The target is a tetratricopeptide repeat protein from Rothia, possibly a single domain of it; repeats of this family fold as pairs of packed helices. The binder is a nanobody of 116 residues, numbered here sequentially along the chain. Both the structures and the effects described below are computed, from predicted complexes judged at the binding interface, and none has been measured.

Target sequence: MTEPNKPLEQMTAQERLDLGISYLGESRFDKAIGALSSIRREEADPETYAQAQLNLGAAYYAQSELDQSIEALSSIRREEADPETYADAQFNLGAAYAKSGKREQS

Starting nanobody sequence: QVQLVESGGGLVQPRGSLRLSCAASGFEFDFMYMSWYRQAPGKEREMVSTIDTLGGRTNYSDSVKGRFTISRDNAKNTVYLHMNSLKPEDTAVYYCNAKVGGLDPWGQGTQVTVSS

Computed backbone of the complex, before any changes:
Amino acid sequence: MTEPNKPLEQMTAQERLDLGISYLGESRFDKAIGALSSIRREEADPETYAQAQLNLGAAYYAQSELDQSIEALSSIRREEADPETYADAQFNLGAAYAKSGKREQS
Amino acid sequence: QVQLVESGGGLVQPRGSLRLSCAASGFEFDFMYMSWYRQAPGKEREMVSTIDTLGGRTNYSDSVKGRFTISRDNAKNTVYLHMNSLKPEDTAVYYCNAKVGGLDPWGQGTQVTVSS
Repeated sequence: MTEPNKPLEQMTAQERLDLGISYLGESRFDKAIGALSSIRREEADPETYAQAQLNLGAAYYAQSELDQSIEALSSIRREEADPETYADAQFNLGAAYAKSGKREQS
Repeated sequence: QVQLVESGGGLVQPRGSLRLSCAASGFEFDFMYMSWYRQAPGKEREMVSTIDTLGGRTNYSDSVKGRFTISRDNAKNTVYLHMNSLKPEDTAVYYCNAKVGGLDPWGQGTQVTVSS
């Protein structure tokens, strides 16, 4: 079980991302959301931010917070993300729309 | 915790068939991008097949194309690998893999042995 050794405020964006992914893998979705949502676009390198939003979308999806999942996944910009990260976001966005009963808005 | 459990491996004769199963738990299955990999003795783990979250897009390595079929049953949280026309070169441990955000969990593997 993941136990951080310092508060979020003292972590880099990458450390918060790694922590959030660890929480996600342990099904600790509230903690994953806390770590991942603390990462701001202007404070992180673009790929780190994109991965934060991808994982945040997954955590919200797991809690049936579909509007918030869609918002996080939609915030990932093609020019800011590695091609694989962007593609994963688009697949996940399609799944979130399908679950919510919304048609894909592409 | 995301867990993947493979089953269905075994000993089979050449040109025989097997169906592998991978049961997933610990996350919403319809959000998982699923793959099968295999690793023969002394070789690198290699991709066999992939299937997207909705089941509409599949990919296969050239070595299995036309012989293997990946499918998923989202109601049973299970992905399958239907293996036909098996050859001794298909002998390997077969692993299930999922992608969920930044998570990349692996199963423990199931042995497939095609007799010579």

In the starting model, the nanobody lies against the target's helices and uses two of its loops, CDR1 and CDR3, for most of the contact. In CDR1, F27 packs on target residues F29, A58 and A62, while F31 packs on A58, Y61, N92 and A95. Around them, E28 packs on target Y61, D30 hydrogen-bonds to the same tyrosine, Y33 packs on F91, and the backbone of G26 hydrogen-bonds to S27.

In CDR3, the binder's K99 forms salt bridges with target E84 and D88. The backbone of G102 hydrogen-bonds to N55, and L103 packs on I21, L24 and G25. The interface therefore combines greasy contacts between helices with a charged patch at E84 and D88. Each candidate below changes one residue of the running best, which at first is this starting design.

## D52->I

Once D52->I is introduced, the binder is predicted to become a much weaker binder. D52 sits in CDR2 and makes only slight contact with target F91 in the running best. The substitution trades a small, negatively charged side chain for a bulkier, greasy one, and the model no longer settles on a trustworthy placement of the nanobody. So little contact at D52 does not explain so large a loss. The running best is still the starting design.

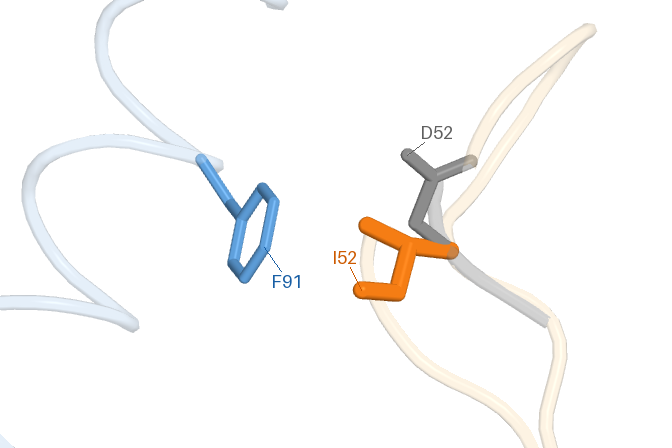
D52->I laid onto the earlier design's pose, with the old side chain in gray, the new one in orange and target residue F91 in blue. These views use one predicted model apiece and draw its polar contacts as dashes; only those that persist from model to model count as bonds in the text.

## L103->D

When L103->D is introduced, the complex with the target is predicted to be far weaker. L103, in CDR3, packs on target I21, L24 and G25, a largely nonpolar surface. Aspartate is shorter and carries a negative charge, and with it the predicted complex loses any reliable arrangement. The likely reason is that a charged group is poorly suited to a surface that offers it mainly hydrophobic contact. The starting design is kept.

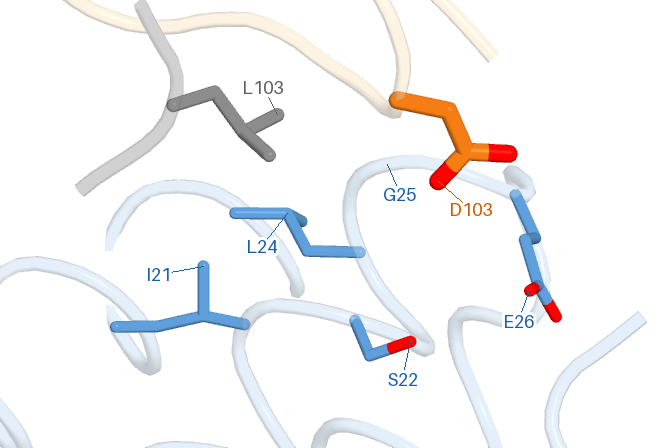
L103->D laid onto the earlier design's pose, with target residues I21, S22, L24, G25 and E26.

## L103->I

Our calculations indicate that L103->I disfavors complex formation with the target, though less severely than aspartate at this position. Isoleucine is as hydrophobic as leucine and still packs on target I21, L24 and G25. Elsewhere, the binder's R57 now packs on F91 and its K99 packs on D88. The listed contacts therefore hold no obvious loss. One possibility is that isoleucine, which branches closer to the backbone, fills the same space less well. The starting design remains the running best.

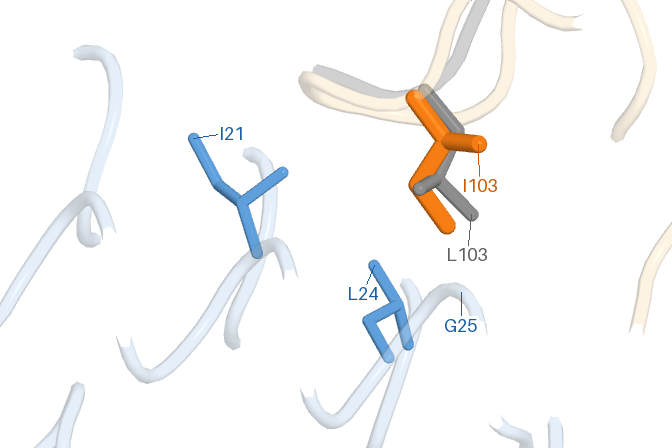
L103->I in close-up, with target residues I21, L24 and G25.

## Y33->R

Once Y33->R is introduced, the binder is predicted to become a tighter binder. Y33 lies in CDR1, where its aromatic ring packs on target F91. Arginine keeps that packing, through its long side chain, and adds a salt bridge with target D88. The gain plausibly comes from placing a positive charge beside an acidic residue without giving up the contact with F91. D88 already pairs with the binder's K99, so two basic side chains now share it. This substitution is carried forward, and the running best has R33.

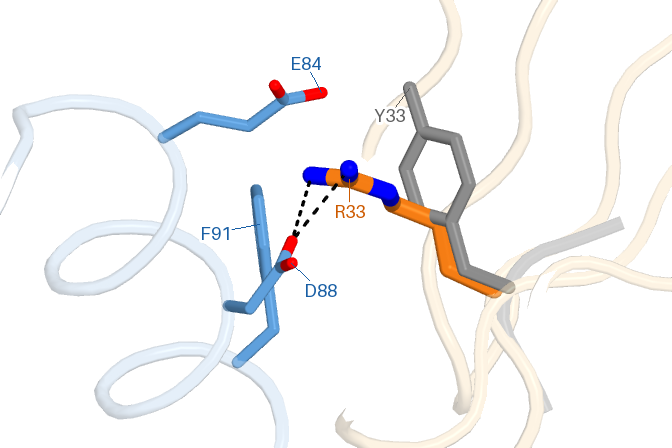
Y33->R in close-up, with target residues E84, D88 and F91.

## F27->N

When F27->N is introduced, the complex with the target is predicted to be far weaker. F27, in CDR1, packs on target F29, A58 and A62. Asparagine is smaller and polar; its side chain hydrogen-bonds to the backbone of A62 and still packs there, but the contacts with F29 and A58 are gone.

The disturbance spreads. E28 no longer packs on Y61, R33 no longer packs on F91, and F31 picks up contacts with L73 and A96. One new hydrogen bond probably cannot repay the loss of a large aromatic side chain from a greasy surface. The running best keeps F27.

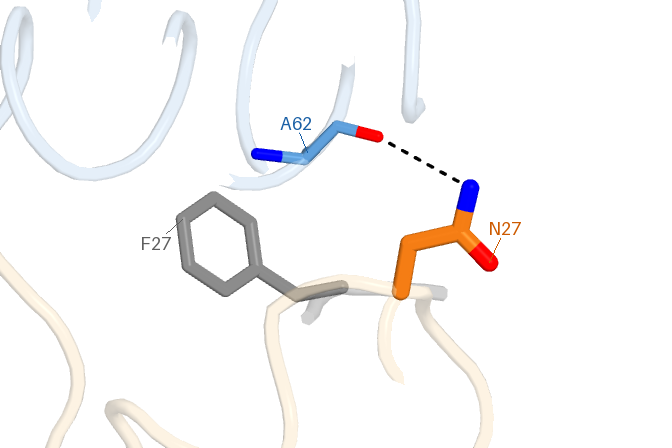
F27->N, with the old binder laid onto the new pose, and target residue A62.

## G101->P

Our calculations indicate that G101->P strongly disfavors complex formation with the target. G101 is in CDR3, between the charged contact of K99 and the packing of L103, and only grazes target L54, N55 and N92. With proline there, the model finds no dependable position for the nanobody. Glycine is the most flexible residue and proline among the most rigid, so the loop may be unable to keep the shape its neighbors need; the contacts alone cannot confirm this. G101 stays.

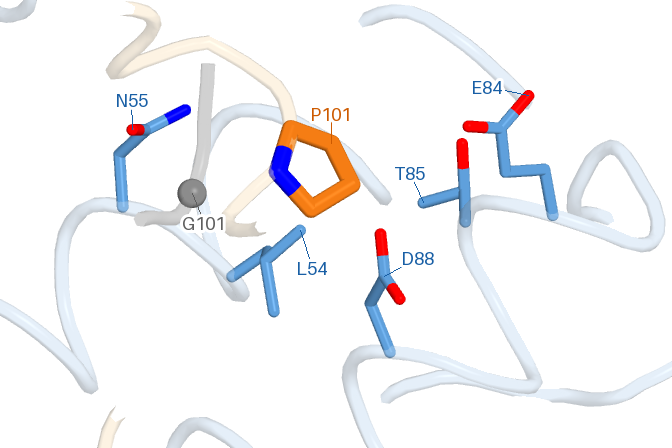
G101->P in close-up, with target residues L54, N55, E84, T85 and D88.

## T53->I

Once T53->I is introduced, the binder is predicted to become neither a tighter nor a weaker binder. T53, in CDR2, lies at the margin of the interface, lightly touching target F91, N92 and A95. Isoleucine is larger and more hydrophobic, yet it makes only a slight contact with F91. The extra greasy surface seems to find little to pack against, which fits the absence of a clear effect. The running best keeps T53.

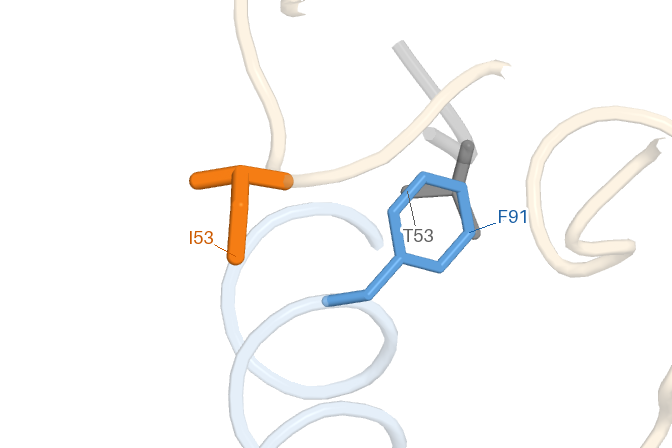
T53->I, with the old binder laid onto the new pose, and target residue F91.

## E28->D

When E28->D is introduced, the complex with the target is predicted to be no different. E28, in CDR1, packs on target Y61 and A62 in the running best. Aspartate has the same charge but is shorter; it still packs on Y61 and loses A62. Keeping the contact with the tyrosine may be enough to hold the interface level. E28 is retained.

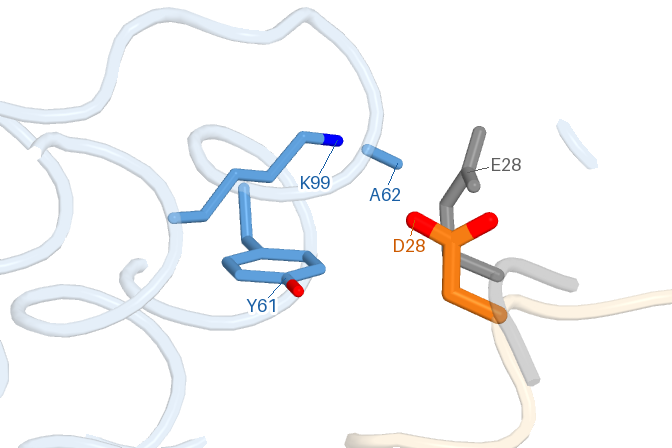
E28->D in close-up, with target residues Y61, A62 and K99.

## L103->M

Our calculations indicate that L103->M is neutral toward complex formation with the target. In the running best, L103 packs on target L24 and G25, and methionine packs on both as well. Methionine is hydrophobic, flexible and close to leucine in size, so it can plausibly stand in for it. Compared with aspartate and isoleucine at the same position, it is the mildest replacement so far. The running best keeps L103.

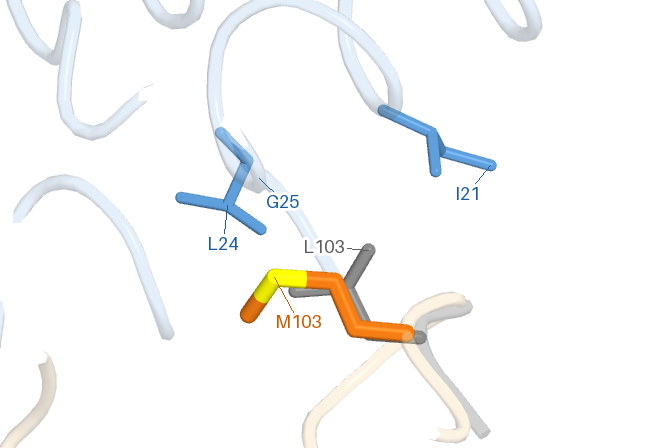
L103->M in close-up, with target residues I21, L24 and G25.

## G102->S

Once G102->S is introduced, the binder is predicted to become a much tighter binder. G102, in CDR3, has no side chain to offer, and contributes a backbone hydrogen bond to target N55. Serine keeps that bond, adds a second hydrogen bond to N55 through its side chain, and packs on I21. In CDR2, T53 also comes to pack on A95.

The improvement likely owes much to a small polar group finding a polar partner in N55. The substitution is carried forward, so the running best now has R33 and S102.

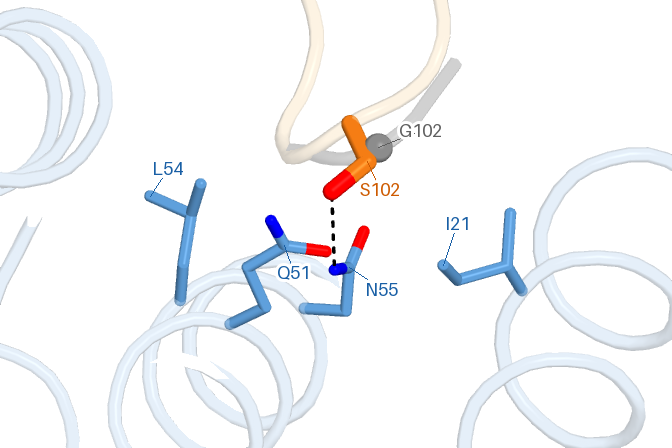
G102->S in close-up, with target residues I21, Q51, L54 and N55.

## S102->Y

When S102->Y is introduced, the complex with the target is predicted to be far weaker. The position is the one just changed, where S102 packs on target I21 and bonds twice to N55. Tyrosine keeps the backbone hydrogen bond to N55 and gains hydrogen bonds to E47, Q51 and T85, along with packing on Q51 and L54. It loses the side-chain bond to N55 and the contact with I21.

By count of partners, tyrosine looks richer, so the contacts do not explain the drop. Its bulk may simply be too great for this spot. S102 stays.

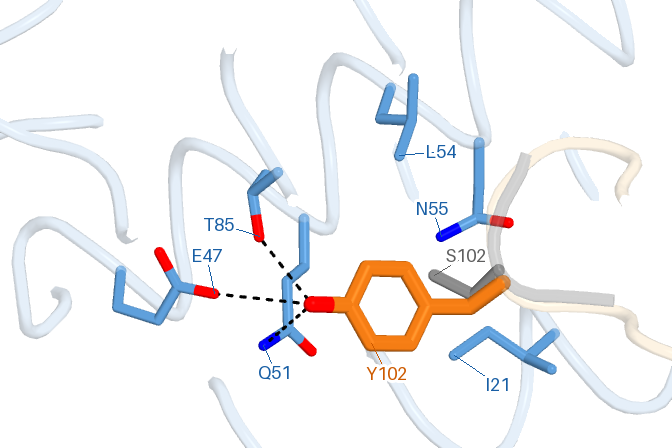
S102->Y in close-up, with target residues I21, E47, Q51, L54, N55 and T85.

## G26->P

Our calculations indicate that G26->P strongly disfavors complex formation with the target. G26 opens CDR1 and lightly touches target S27 in the running best. Proline touches S27 just as lightly, and E28 even gains packing on A62. Nothing in these contacts accounts for the large loss. Proline's rigidity may disturb the start of the loop, but that remains a guess. The running best keeps G26.

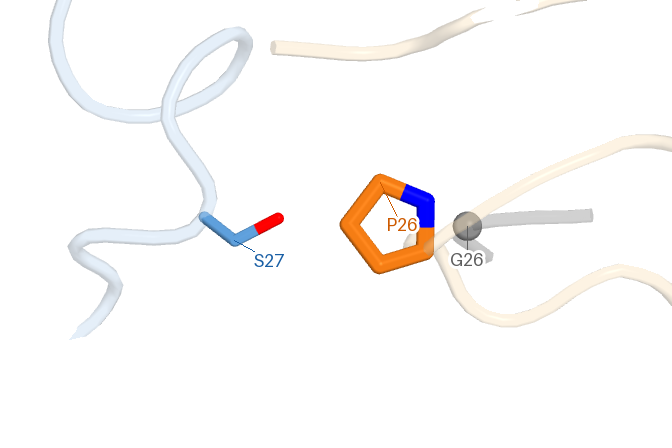
G26->P in close-up, with target residue S27.

## F27->D

Once F27->D is introduced, the binder is predicted to become a much weaker binder. F27 still packs on target F29, A58 and A62, and aspartate retains only a faint contact with F29. E28 loses Y61 and T53 loses A95, while F31 gains G57 and the binder's L54 gains A95. As with asparagine, a small polar side chain probably cannot replace the aromatic ring on this nonpolar surface, and here it carries a charge as well. F27 is kept.

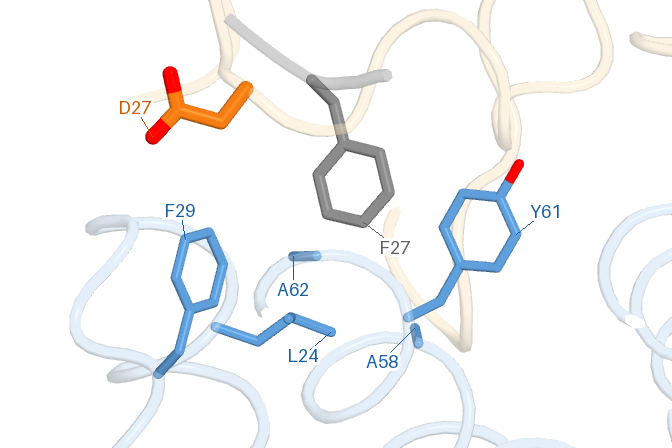
F27->D in close-up, with target residues L24, F29, A58, Y61 and A62.

## E28->P

When E28->P is introduced, the complex with the target is predicted to be tighter. In the running best, E28 packs on target Y61 alone. Proline packs on both Y61 and A62, exchanging a charged side chain for a compact, nonpolar one. That better match to an aromatic ring and an alanine is a plausible source of the gain. The substitution is carried forward, and the running best now has P28, R33 and S102.

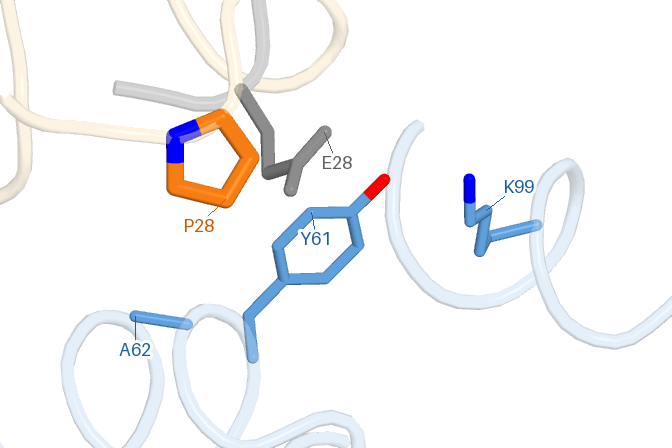
E28->P in close-up, with target residues Y61, A62 and K99.

## F31->T

Our calculations indicate that F31->T disfavors complex formation with the target. F31, in CDR1, packs on target A58, Y61, N92 and A95. Threonine is much smaller and keeps only Y61. In CDR3, V100 gains packing on L24 while L103 loses G25. The loss most likely reflects the missing aromatic bulk, which had bridged several target residues at once. F31 stays.

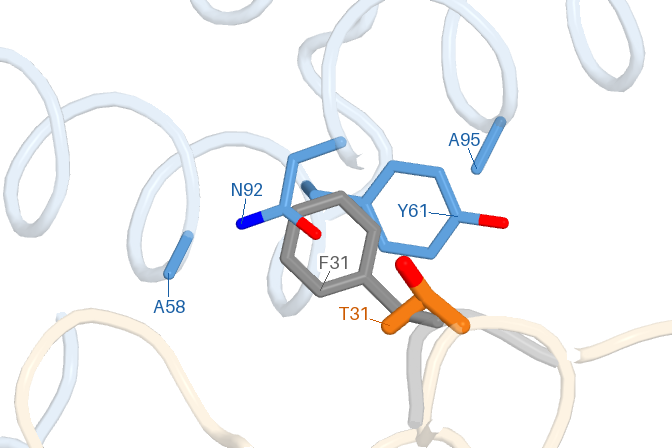
F31->T in close-up, with target residues A58, Y61, N92 and A95.

## V100->A

Once V100->A is introduced, the binder is predicted to become neither a tighter nor a weaker binder. V100, in CDR3, only brushes target L24, N55 and A58. Alanine is smaller and brushes N92 instead. Nearby, F27 gains packing on L24 and the backbone of G101 gains a hydrogen bond to N92. Since V100 contributes little contact to begin with, trimming it plausibly costs little. The running best keeps V100.

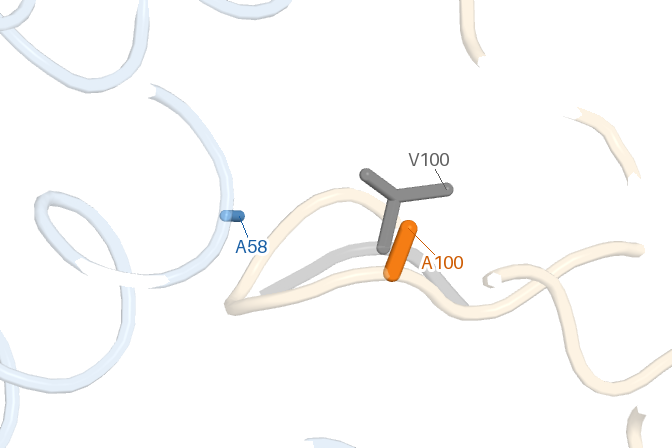
V100->A in close-up, with target residue A58.

## P28->L

When P28->L is introduced, the complex with the target is predicted to be far weaker. P28 packs on target Y61 and A62; leucine, also hydrophobic but larger and more flexible, packs on A58 and A62 and loses the tyrosine.

Other contacts shift too. Q1 loses its backbone hydrogen bond with E26, V2 its packing on G25, and the backbone of G26 its bond to S27. F31 gains L73 and A96, and the binder's L54 gains A95. The nanobody may be settling differently on the target, so hydrophobicity alone is evidently not enough at this position. P28 stays.

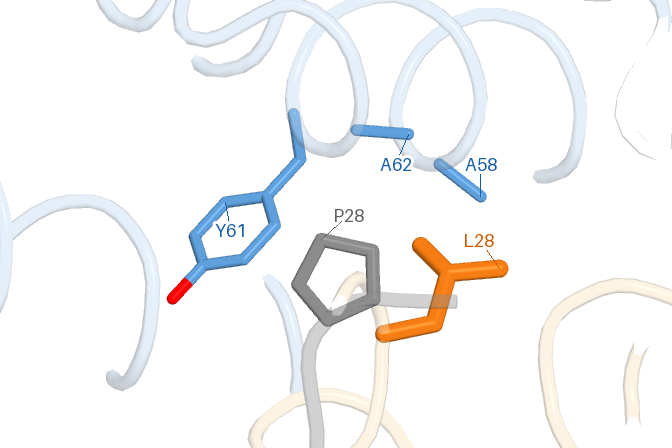
P28->L in close-up, with target residues A58, Y61 and A62.

## The overall best

The best design carries E28->P/Y33->R/G102->S and is predicted to bind far more tightly than the starting nanobody.

Final nanobody sequence: QVQLVESGGGLVQPRGSLRLSCAASGFPFDFMRMSWYRQAPGKEREMVSTIDTLGGRTNYSDSVKGRFTISRDNAKNTVYLHMNSLKPEDTAVYYCNAKVGSLDPWGQGTQVTVSS

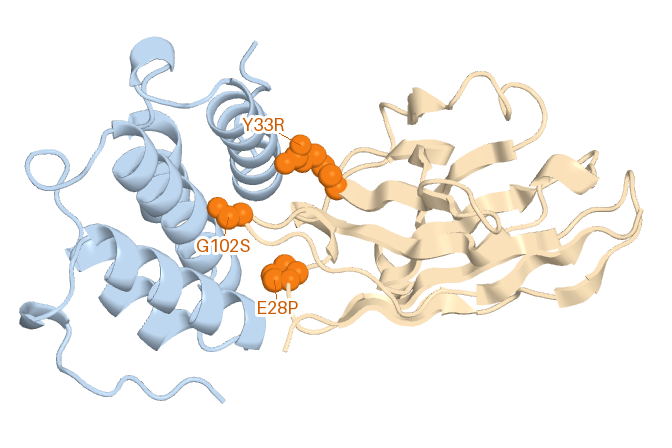
The whole final complex, with the target in pale blue, the binder in pale orange and the side chains that differ from the start as orange spheres.

## What this target wants from a binder

The predictions favor a nanobody that sets aromatic side chains from CDR1 against the nonpolar helix surface. Position 27 wants phenylalanine, against F29, A58 and A62; both small polar replacements fare far worse. Position 31 also favors phenylalanine over threonine, since it reaches A58, Y61, N92 and A95 together. At position 28, proline against Y61 and A62 is preferred to glutamate, aspartate is no better than glutamate, and leucine is far worse than proline.

The acidic patch favors positive charge. In the final model, R33 pairs with D88 while packing on F91, and the binder's K99 pairs with E84 and D88. K99 itself was never varied, so its importance is inferred from its contacts.

In CDR3, position 102 favors a small polar residue: serine, beside N55 and I21, does better than glycine and far better than bulky tyrosine. Position 103 wants a flexible hydrophobic side chain against I21, L24 and G25. Leucine and methionine serve about equally, isoleucine is worse, and charged aspartate is far worse.

The predictions also advise against proline at G26 or G101 and against isoleucine at D52, though the contacts do not show why. T53->I and V100->A make little difference, so those positions appear more tolerant, at least of the single change tried at each.